The target was an allene oxide cyclase barrel-like domain-containing protein from Actinomycetes.

Target sequence: MHTLLTAILLTVTAWVPAPSTPWDVPAGARCDFPVHAEPVVDEVKTRVLARYPDGSTKREAYVGDLVLAVTNTGTGETLDADLSGSALVEYQPGGTLTTNSTWYLIGPALFGFREGGGNRPRGIWVFDGVYTVAFGPDGYKTVTVHHGSERNLCTELA

Starting minibinder sequence: MERQTLIFALQVVIFASGEDFEGIDFEKIKDKELLYELILTYLKFENKKKFVKEILEFLKKKLKK

This is the structural model for those sequences.
Amino acid sequence: MHTLLTAILLTVTAWVPAPSTPWDVPAGARCDFPVHAEPVVDEVKTRVLARYPDGSTKREAYVGDLVLAVTNTGTGETLDADLSGSALVEYQPGGTLTTNSTWYLIGPALFGFREGGGNRPRGIWVFDGVYTVAFGPDGYKTVTVHHGSERNLCTELA
Amino acid sequence: MERQTLIFALQVVIFASGEDFEGIDFEKIKDKELLYELILTYLKFENKKKFVKEILEFLKKKLKK
């Protein structure tokens, strides 16, 4: 009844790897200093849960471990951010991950805010707990924290 | 917190543990306080995968009526 049954059940899942790409932002874009981020643990995977009649994605899930090394490249100071939260993304028709979509999140995740880009000040924000991020048609992000915490990595890396 | 948001959050909890909610009719879950308490307990529980299996068993039993 042991590992063999578990292995058989795992072979019927339709999860697909969804690794994060390293990124850079110049001074002023998020923090007062330039920032580099790259994954040091990335086991993120995704699964489509529903499609619209035209085949486009209506709902999908993101799960798995993610740790980013986030560096103030002006000073070299680095921290590891645990971003192993899980998400369910609901799309409006024609929506993308960052336009006309809503992310329902549990656990830690990172969202960058340019000046005027959402309902948080410019920064590199980590939210944790139970929260949503709604993306408008122009990409404006509205975060609602129902339970949990938030912190700006710009403050921690300054 | 809206009932539908709580249902989506619970679905995220289930997927995060490598489980699936096939056969659960979430439209039958009217108790928002129950949904919220399950999610908060999940966040505090050390063995999250074990707790999700208990959530699934509980919901399957509760919703068979």

Every structure and outcome here reflects how a prediction model saw the interface, and none was measured at the bench.

The first mutant carried Asp20→His, in a binder loop where the aspartate formed a salt bridge with the target's Arg47. Predicted affinity fell, and the starting design remained the template. The mutant could not be placed on the target with confidence. Histidine is mostly uncharged at neutral pH, so the likely cost was the loss of a negative partner for the arginine.

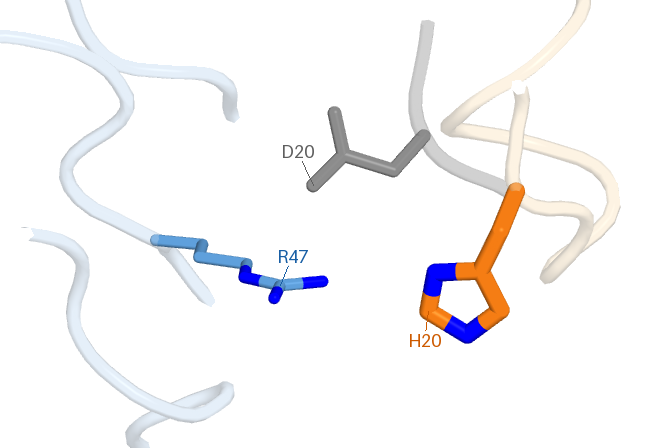
Asp20→His beside target Arg47, with the old side chain in gray, the new one in orange and the target residue in blue. Throughout, dashed lines are the polar contacts of just the one model drawn; the text counts only contacts that most of the models share.

Leu43→Lys changed a residue of the binder's second helix that rested against target Gly129. The modelled interface deteriorated sharply, and no reliable binding arrangement emerged. Glycine leaves the backbone open to close approach by a nonpolar side chain, and lysine probably could not cover that surface without stripping water from its charge.

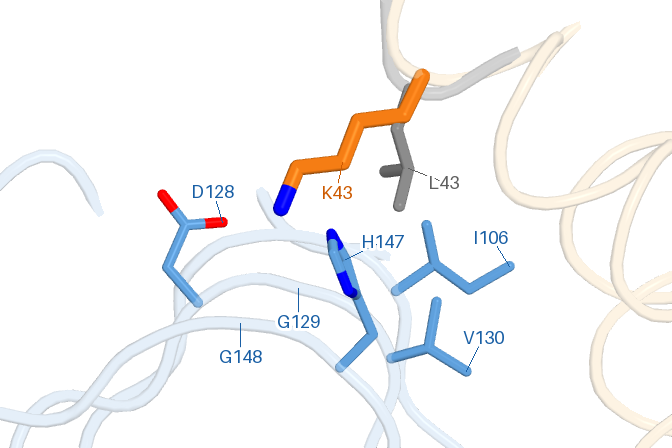
Leu43→Lys, shown with target residues including Asp128, Gly129 and Val130.

One turn earlier on the same helix, Leu40→Ile altered a side chain that lay against target His147. This was predicted to be highly advantageous, and the mutant became the template. Ile40 still met His147, while its binder neighbour Ile39 gained a contact with target Val130. Leucine and isoleucine differ only in where they branch, so the change in shape may have let the helix settle better against the target's strands.

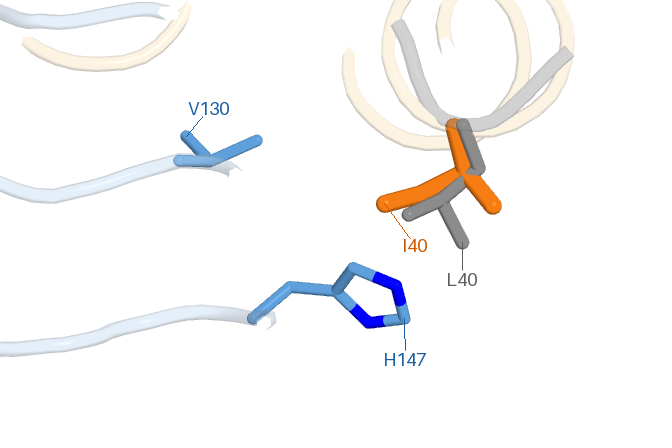
Leu40→Ile with target Val130 and His147.

Ala16→Thr and Tyr42→Leu came together. In the template, Ala16 on the first helix only grazed target Val63 and Ser86, and Tyr42 on the second leaned on target Ile106. Predicted affinity dropped steeply, and the mutant's position on the target was uncertain. Threonine might have crowded a spot suited to alanine, or leucine might have failed to replace the aromatic ring, but the two effects could not be separated.

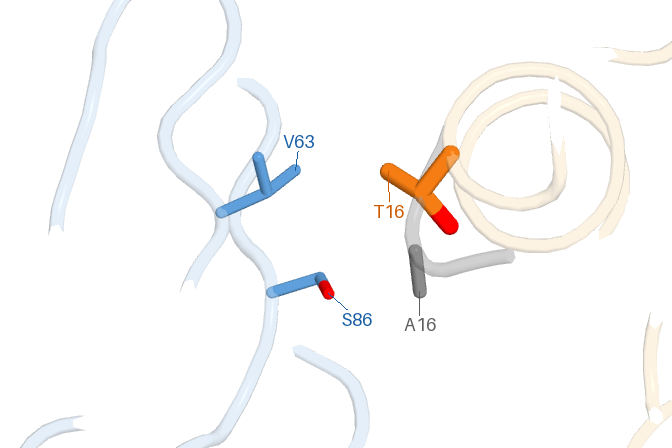
The Ala16→Thr substitution with target Val63 and Ser86.

Leu43→His replaced a leucine that now touched both Gly129 and Val130 of the target. The substitution was predicted to be severely damaging. Histidine made only glancing contact with target Asp128, Gly129 and His147, and no longer packed against Val130. A flat, polar ring seemed a poor substitute for an aliphatic side chain on this patch.

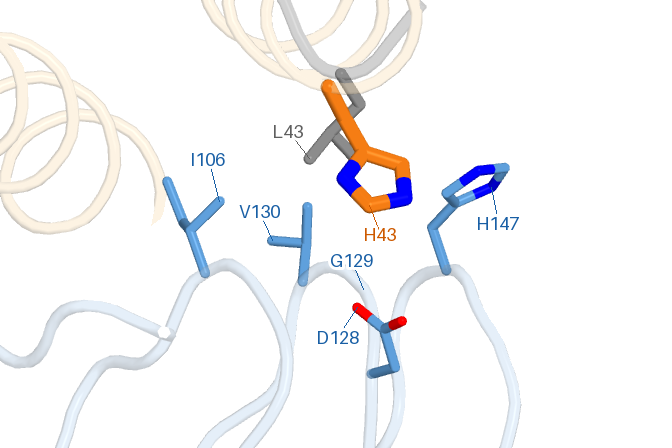
Leu43→His among target Ile106, Asp128, Gly129, Val130 and His147.

With Ile40→Phe, an aromatic ring took the place of the binder's isoleucine next to target His147. The modelled interface became much worse, leaving no trustworthy contacts to inspect. Phenylalanine is also hydrophobic, which suggested that the trouble lay in fitting a large, rigid ring between the helix and the target.

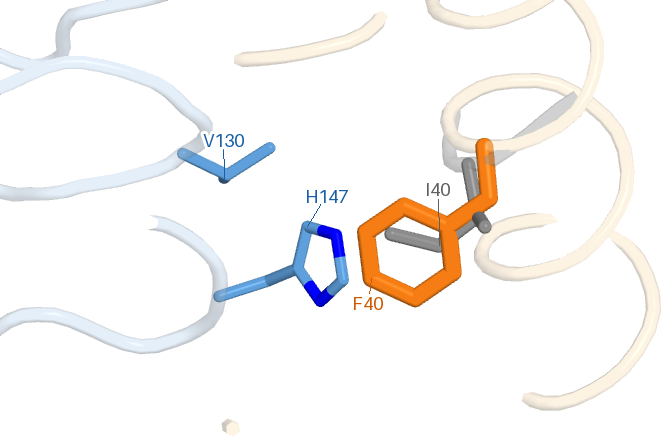
Ile40→Phe next to target Val130 and His147.

Leu43→Lys was then tested in the Ile40 template, where the leucine covered target Gly129 and Val130. Once more predicted affinity fell a long way, and the binder found no convincing placement. The gain at position 40 had apparently done nothing to make a charge acceptable one turn away.

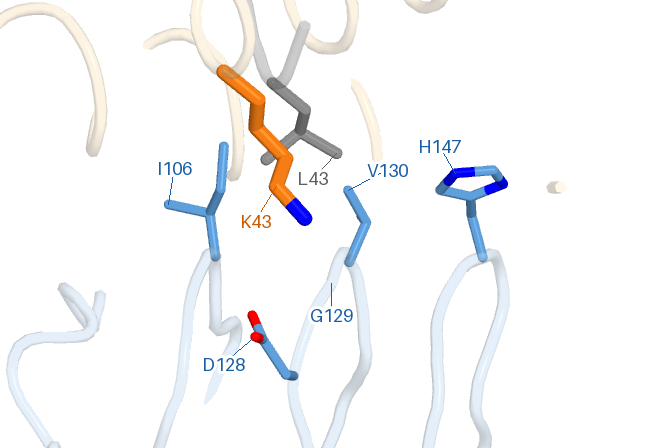
Leu43→Lys and the target surface around Gly129, Val130 and His147.

On the first helix, Ala9→Leu enlarged a residue that had only just reached target Ile106 and Val130. The modelled interface improved, and Leu9 joined Ile40 in the template. The leucine packed against target Tyr104, Leu105, Ile106 and Val130, although the binder's Met1 lost its own contact with Val130. Most likely the longer side chain filled space that alanine's methyl group had left open, burying nonpolar surface across the strands.

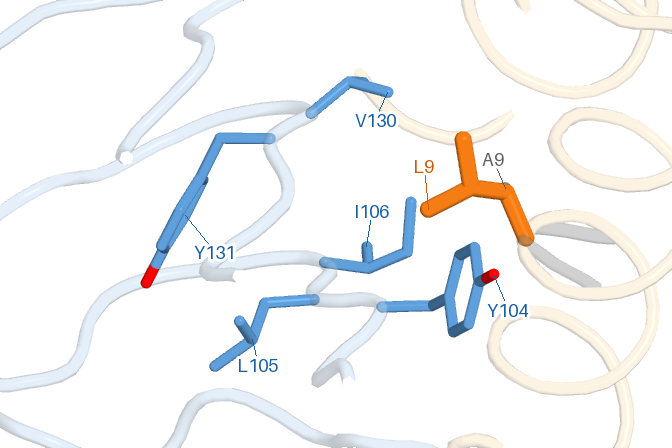
Ala9→Leu with target Tyr104, Leu105, Ile106, Val130 and Tyr131.

The next mutant combined Leu9→Val with Val12→Asn. Leu9 spanned the patch from target Tyr104 to Val130, and Val12, a turn further along, sat against target Ser86, Ala87, Leu88, Tyr104 and Ile106. Together they were predicted to be very damaging. Val9 kept only Val130. Asn12 stayed against Ser86 and Ala87 and hydrogen-bonded to the backbone of Ser86 and Tyr104, but gave up Leu88 and Ile106. Elsewhere, binder Phe15 lost target Ala61 and binder Leu43 gained Ile106. The hydrogen bonds presumably did not repay the lost hydrophobic packing, though neither substitution could be blamed alone.

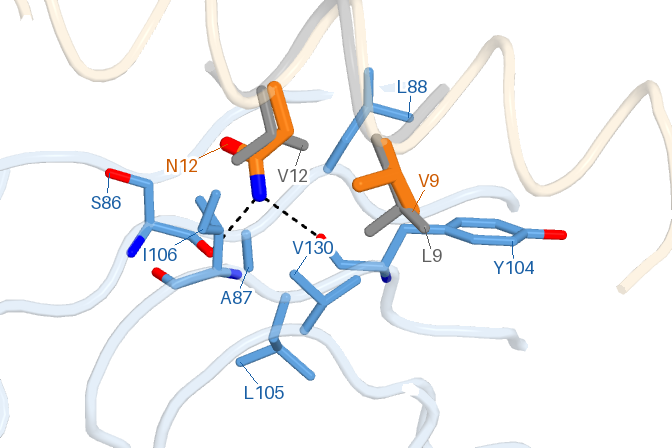
Leu9→Val and Val12→Asn with target residues including Ser86, Leu88, Tyr104, Ile106 and Val130.

Near the start of the first helix, Thr5→Trp exchanged a small residue that lay against target Tyr104. A large fall in predicted affinity followed, with no dependable model of the complex. The indole may simply have needed more room than the site beside Tyr104 offered.

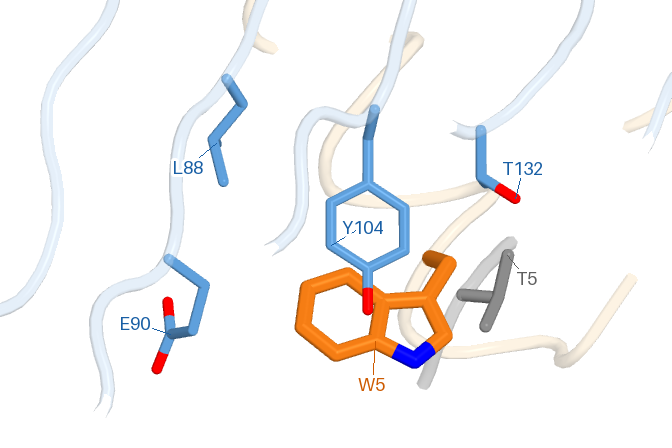
Thr5→Trp with target Leu88, Glu90, Tyr104 and Thr132.

Thr5→Met put a flexible, unbranched side chain at the same contact with Tyr104. The modelled interface deteriorated, though less than with tryptophan, and Thr5 stayed. Methionine kept Tyr104 and also reached target Thr132 and His146, so the contacts alone did not explain the result. Taken together, the two substitutions hinted that a small, partly polar residue suited this position.

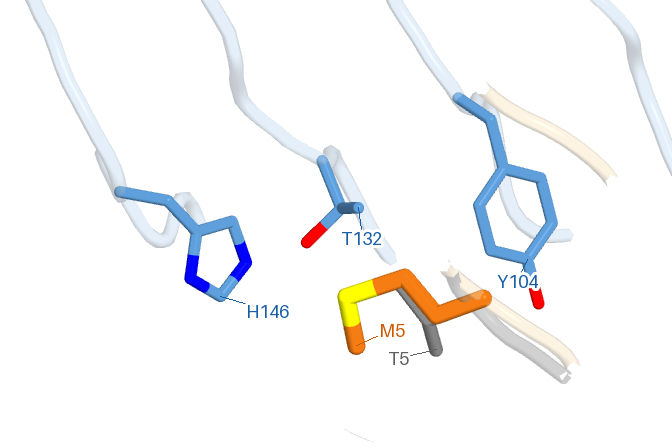
Thr5→Met with target Tyr104, Thr132 and His146.

Gln11→Arg altered a first-helix residue that merely brushed target Leu88. It was predicted to do severe damage, and the mutant could not be positioned reliably. So light a contact hardly accounted for so large an effect. One possibility was that extra positive charge was unwelcome near a target surface bearing Arg47 and Arg59.

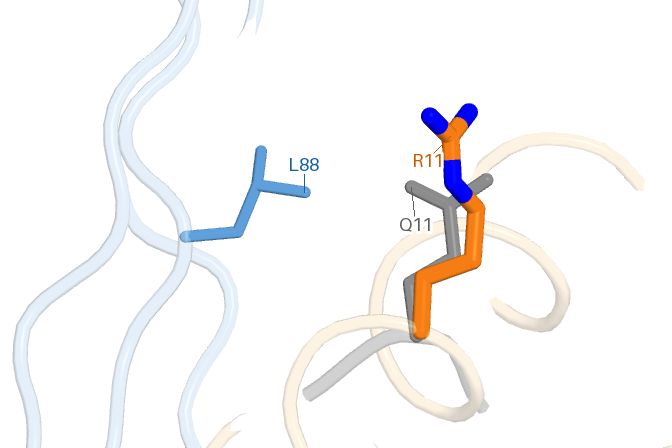
Gln11→Arg near target Leu88, with the mutant superimposed on the template's pose.

Phe8→Glu replaced a first-helix ring that lay among target Arg59, Leu88, Glu90 and Tyr104. Predicted affinity fell heavily. The glutamate formed a salt bridge with Arg59 and still touched Leu88, but the binder shifted on the target. Its Leu9 lost Val130, its Val12 traded Ser86 and Ala87 for Ala61, and its Met1 picked up Tyr104 and Val130. The ring had probably helped hold the helix in place through broad packing that an ion pair could not supply, and the target's Glu90 may also have repelled the new carboxylate.

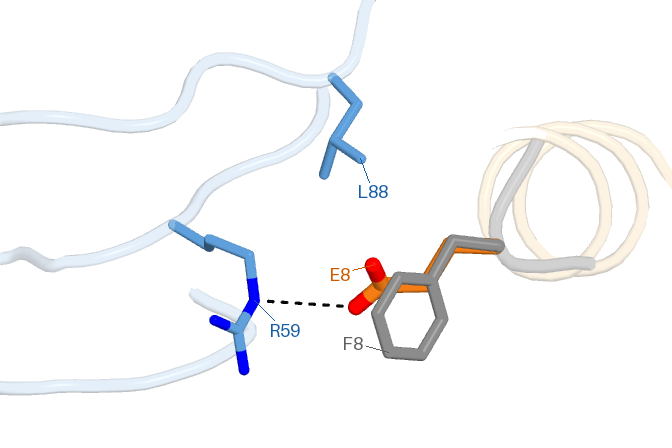
Phe8→Glu with target Arg59 and Leu88, the previous binder overlaid on the new pose.

Back on the second helix, Ile39→Tyr changed a side chain in contact with target Val130. The result was a much poorer modelled interface. Tyrosine still reached Val130, but the binder moved and its Leu43 lost contact with that valine. It looked as though making room for the larger ring had displaced the helix at the expense of neighbouring packing.

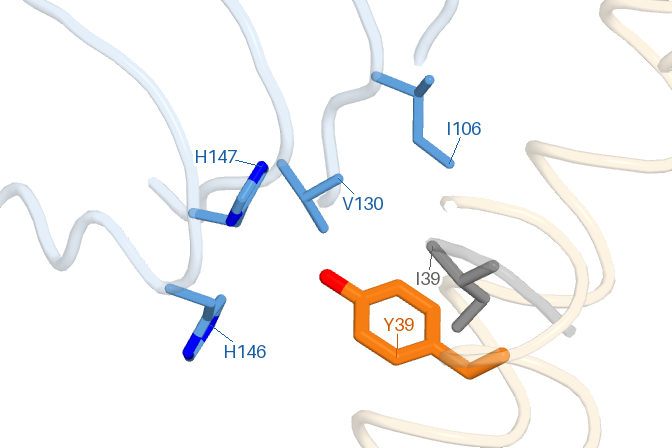
Ile39→Tyr with target Ile106, Val130, His146 and His147.

Phe15→Leu and Ile40→Met changed both helices at once. Phe15 had touched target Trp15, Ala61, Val63, Ala87 and Leu88, and Ile40 had touched target His147. Predicted affinity rose, and both substitutions entered the template alongside Leu9. The binder's Leu15 had a smaller footprint, against target Trp15 and Leu49, while Met40 reached Val130 as well as His147. Binder Tyr42 drew back from target Ile106. Leucine may have fitted more comfortably near the target's tryptophan, or flexible methionine may have adapted better to its site, but the gain could only be assigned to the pair.

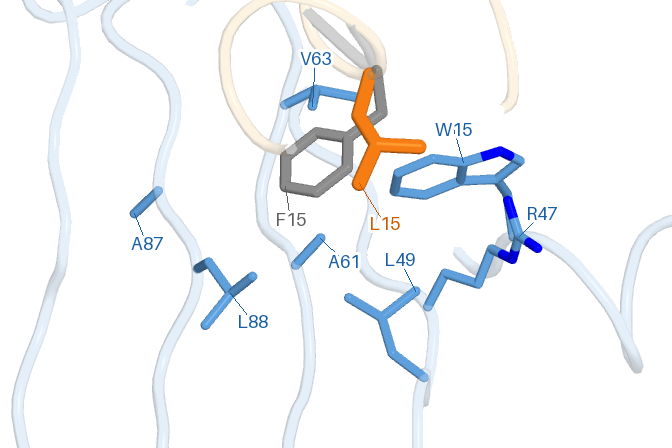
The Phe15→Leu substitution with target residues including Trp15, Leu49, Ala61 and Val63.

Met40→Val then shortened the side chain that bridged target Val130 and His147. It was predicted to be tolerated, with essentially no change, and the template kept methionine. Valine touched only His147, but binder Tyr42 regained target Ile106 and binder Leu43 regained target Gly129. Those adjustments may have made up for the shorter reach, and a direct contact between position 40 and Val130 appeared dispensable.

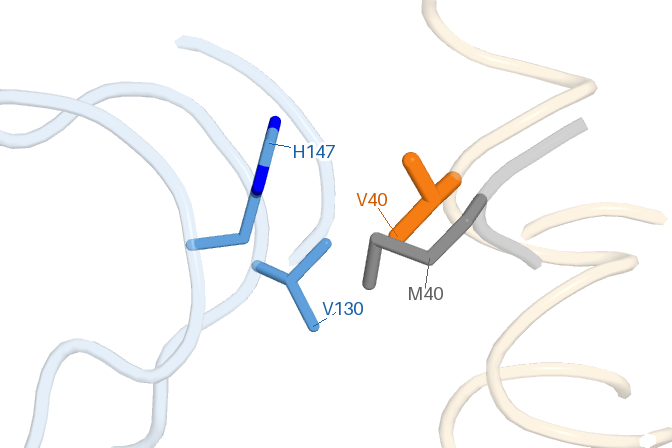
Met40→Val beside target Val130 and His147.

Leu9→Phe placed a ring where the binder's leucine met target Tyr104, Leu105, Ile106 and Val130. Predicted affinity held about level, so Leu9 was retained. Phenylalanine preserved those contacts and extended to target Tyr131, Thr132 and His146. The site evidently had room for it, but leucine had perhaps already captured most of the benefit of filling the space.

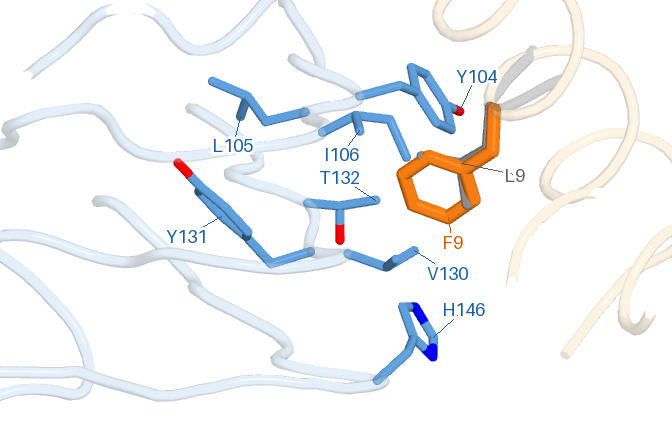
Leu9→Phe with target residues including Tyr104, Ile106, Val130, Thr132 and His146.

Leu43→Tyr replaced a leucine that, in this template, lay against target Val130 and His147. The modelled interface worsened. Tyrosine made a hydrogen bond to target Asp128 and packed against Gly129 and His147, but it left Val130, and the binder's Leu15 came away from target Trp15. As with lysine and histidine here, a more polar side chain seemed unable to replace leucine's nonpolar fit, even with a hydrogen-bonding partner available.

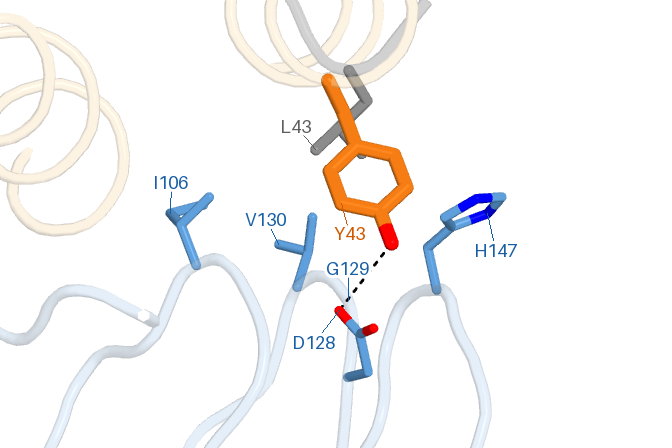
Leu43→Tyr with target Ile106, Asp128, Gly129, Val130 and His147.

Met40→Ser was paired with Tyr42→Met on the second helix, where Met40 contacted target Val130 and His147 and Tyr42 only skimmed target Ile106. The combination was predicted to be strongly damaging. Neither new residue held a consistent contact with the target, and binder Leu43 lost Val130, although binder Val12 gained target Tyr104. Serine was plausibly too small and polar to support the helix there, but removing the tyrosine could also have contributed.

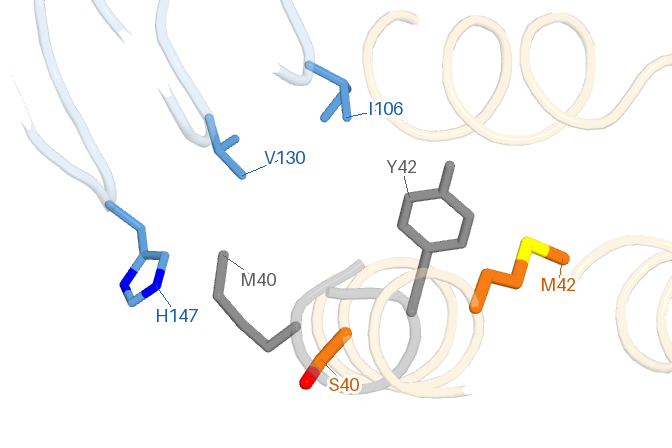
Met40→Ser and Tyr42→Met with target Ile106, Val130 and His147.

The best design overall was therefore the template carrying Ala9→Leu, Phe15→Leu and Leu40→Met, the last reached by way of isoleucine. Its interface was modelled with confidence, and its predicted affinity stood far above that of the starting design.

Final sequence: MERQTLIFLLQVVILASGEDFEGIDFEKIKDKELLYELIMTYLKFENKKKFVKEILEFLKKKLKK

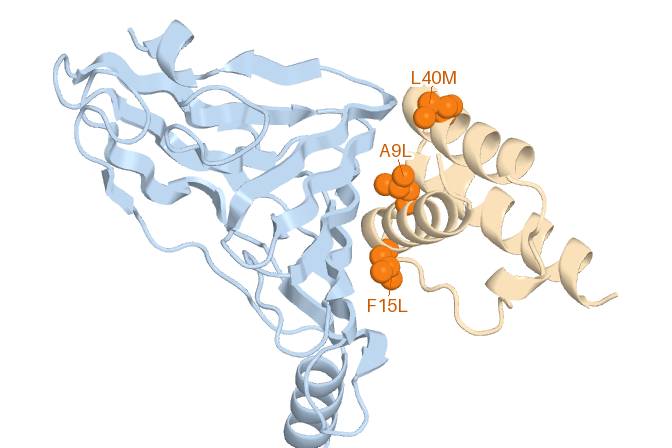
The whole final complex, with the target in pale blue, the binder in pale orange and the side chains that differ from the start as orange spheres.

What the predictions favored against this target was a pair of helices laying well-fitted nonpolar side chains across its strands. On the binder's first helix, that meant the ring of Phe8 against target Arg59, Leu88 and Tyr104, leucine or phenylalanine at position 9 over target Ile106 and Val130, and valines at 12 and 13 around Ile106. Small Thr5 was preferred to longer replacements, and loop residue Asp20 supplied a negative charge for target Arg47. Leu15 sat well against target Trp15 and Leu49, though its benefit was seen only together with Met40.

On the second helix, the predictions favored aliphatic residues facing target Val130 and His147: isoleucine at 39, methionine, valine or isoleucine at 40, and leucine at 43. They argued against large rings at 5, 39 and 40, charged or polar replacements at 43, glutamate at 8 and arginine at 11. Both mutants that lacked Tyr42 also fared poorly, although each carried another substitution. Extra contacts, hydrogen bonds or a new salt bridge brought no predicted gain when they came at the cost of existing hydrophobic packing.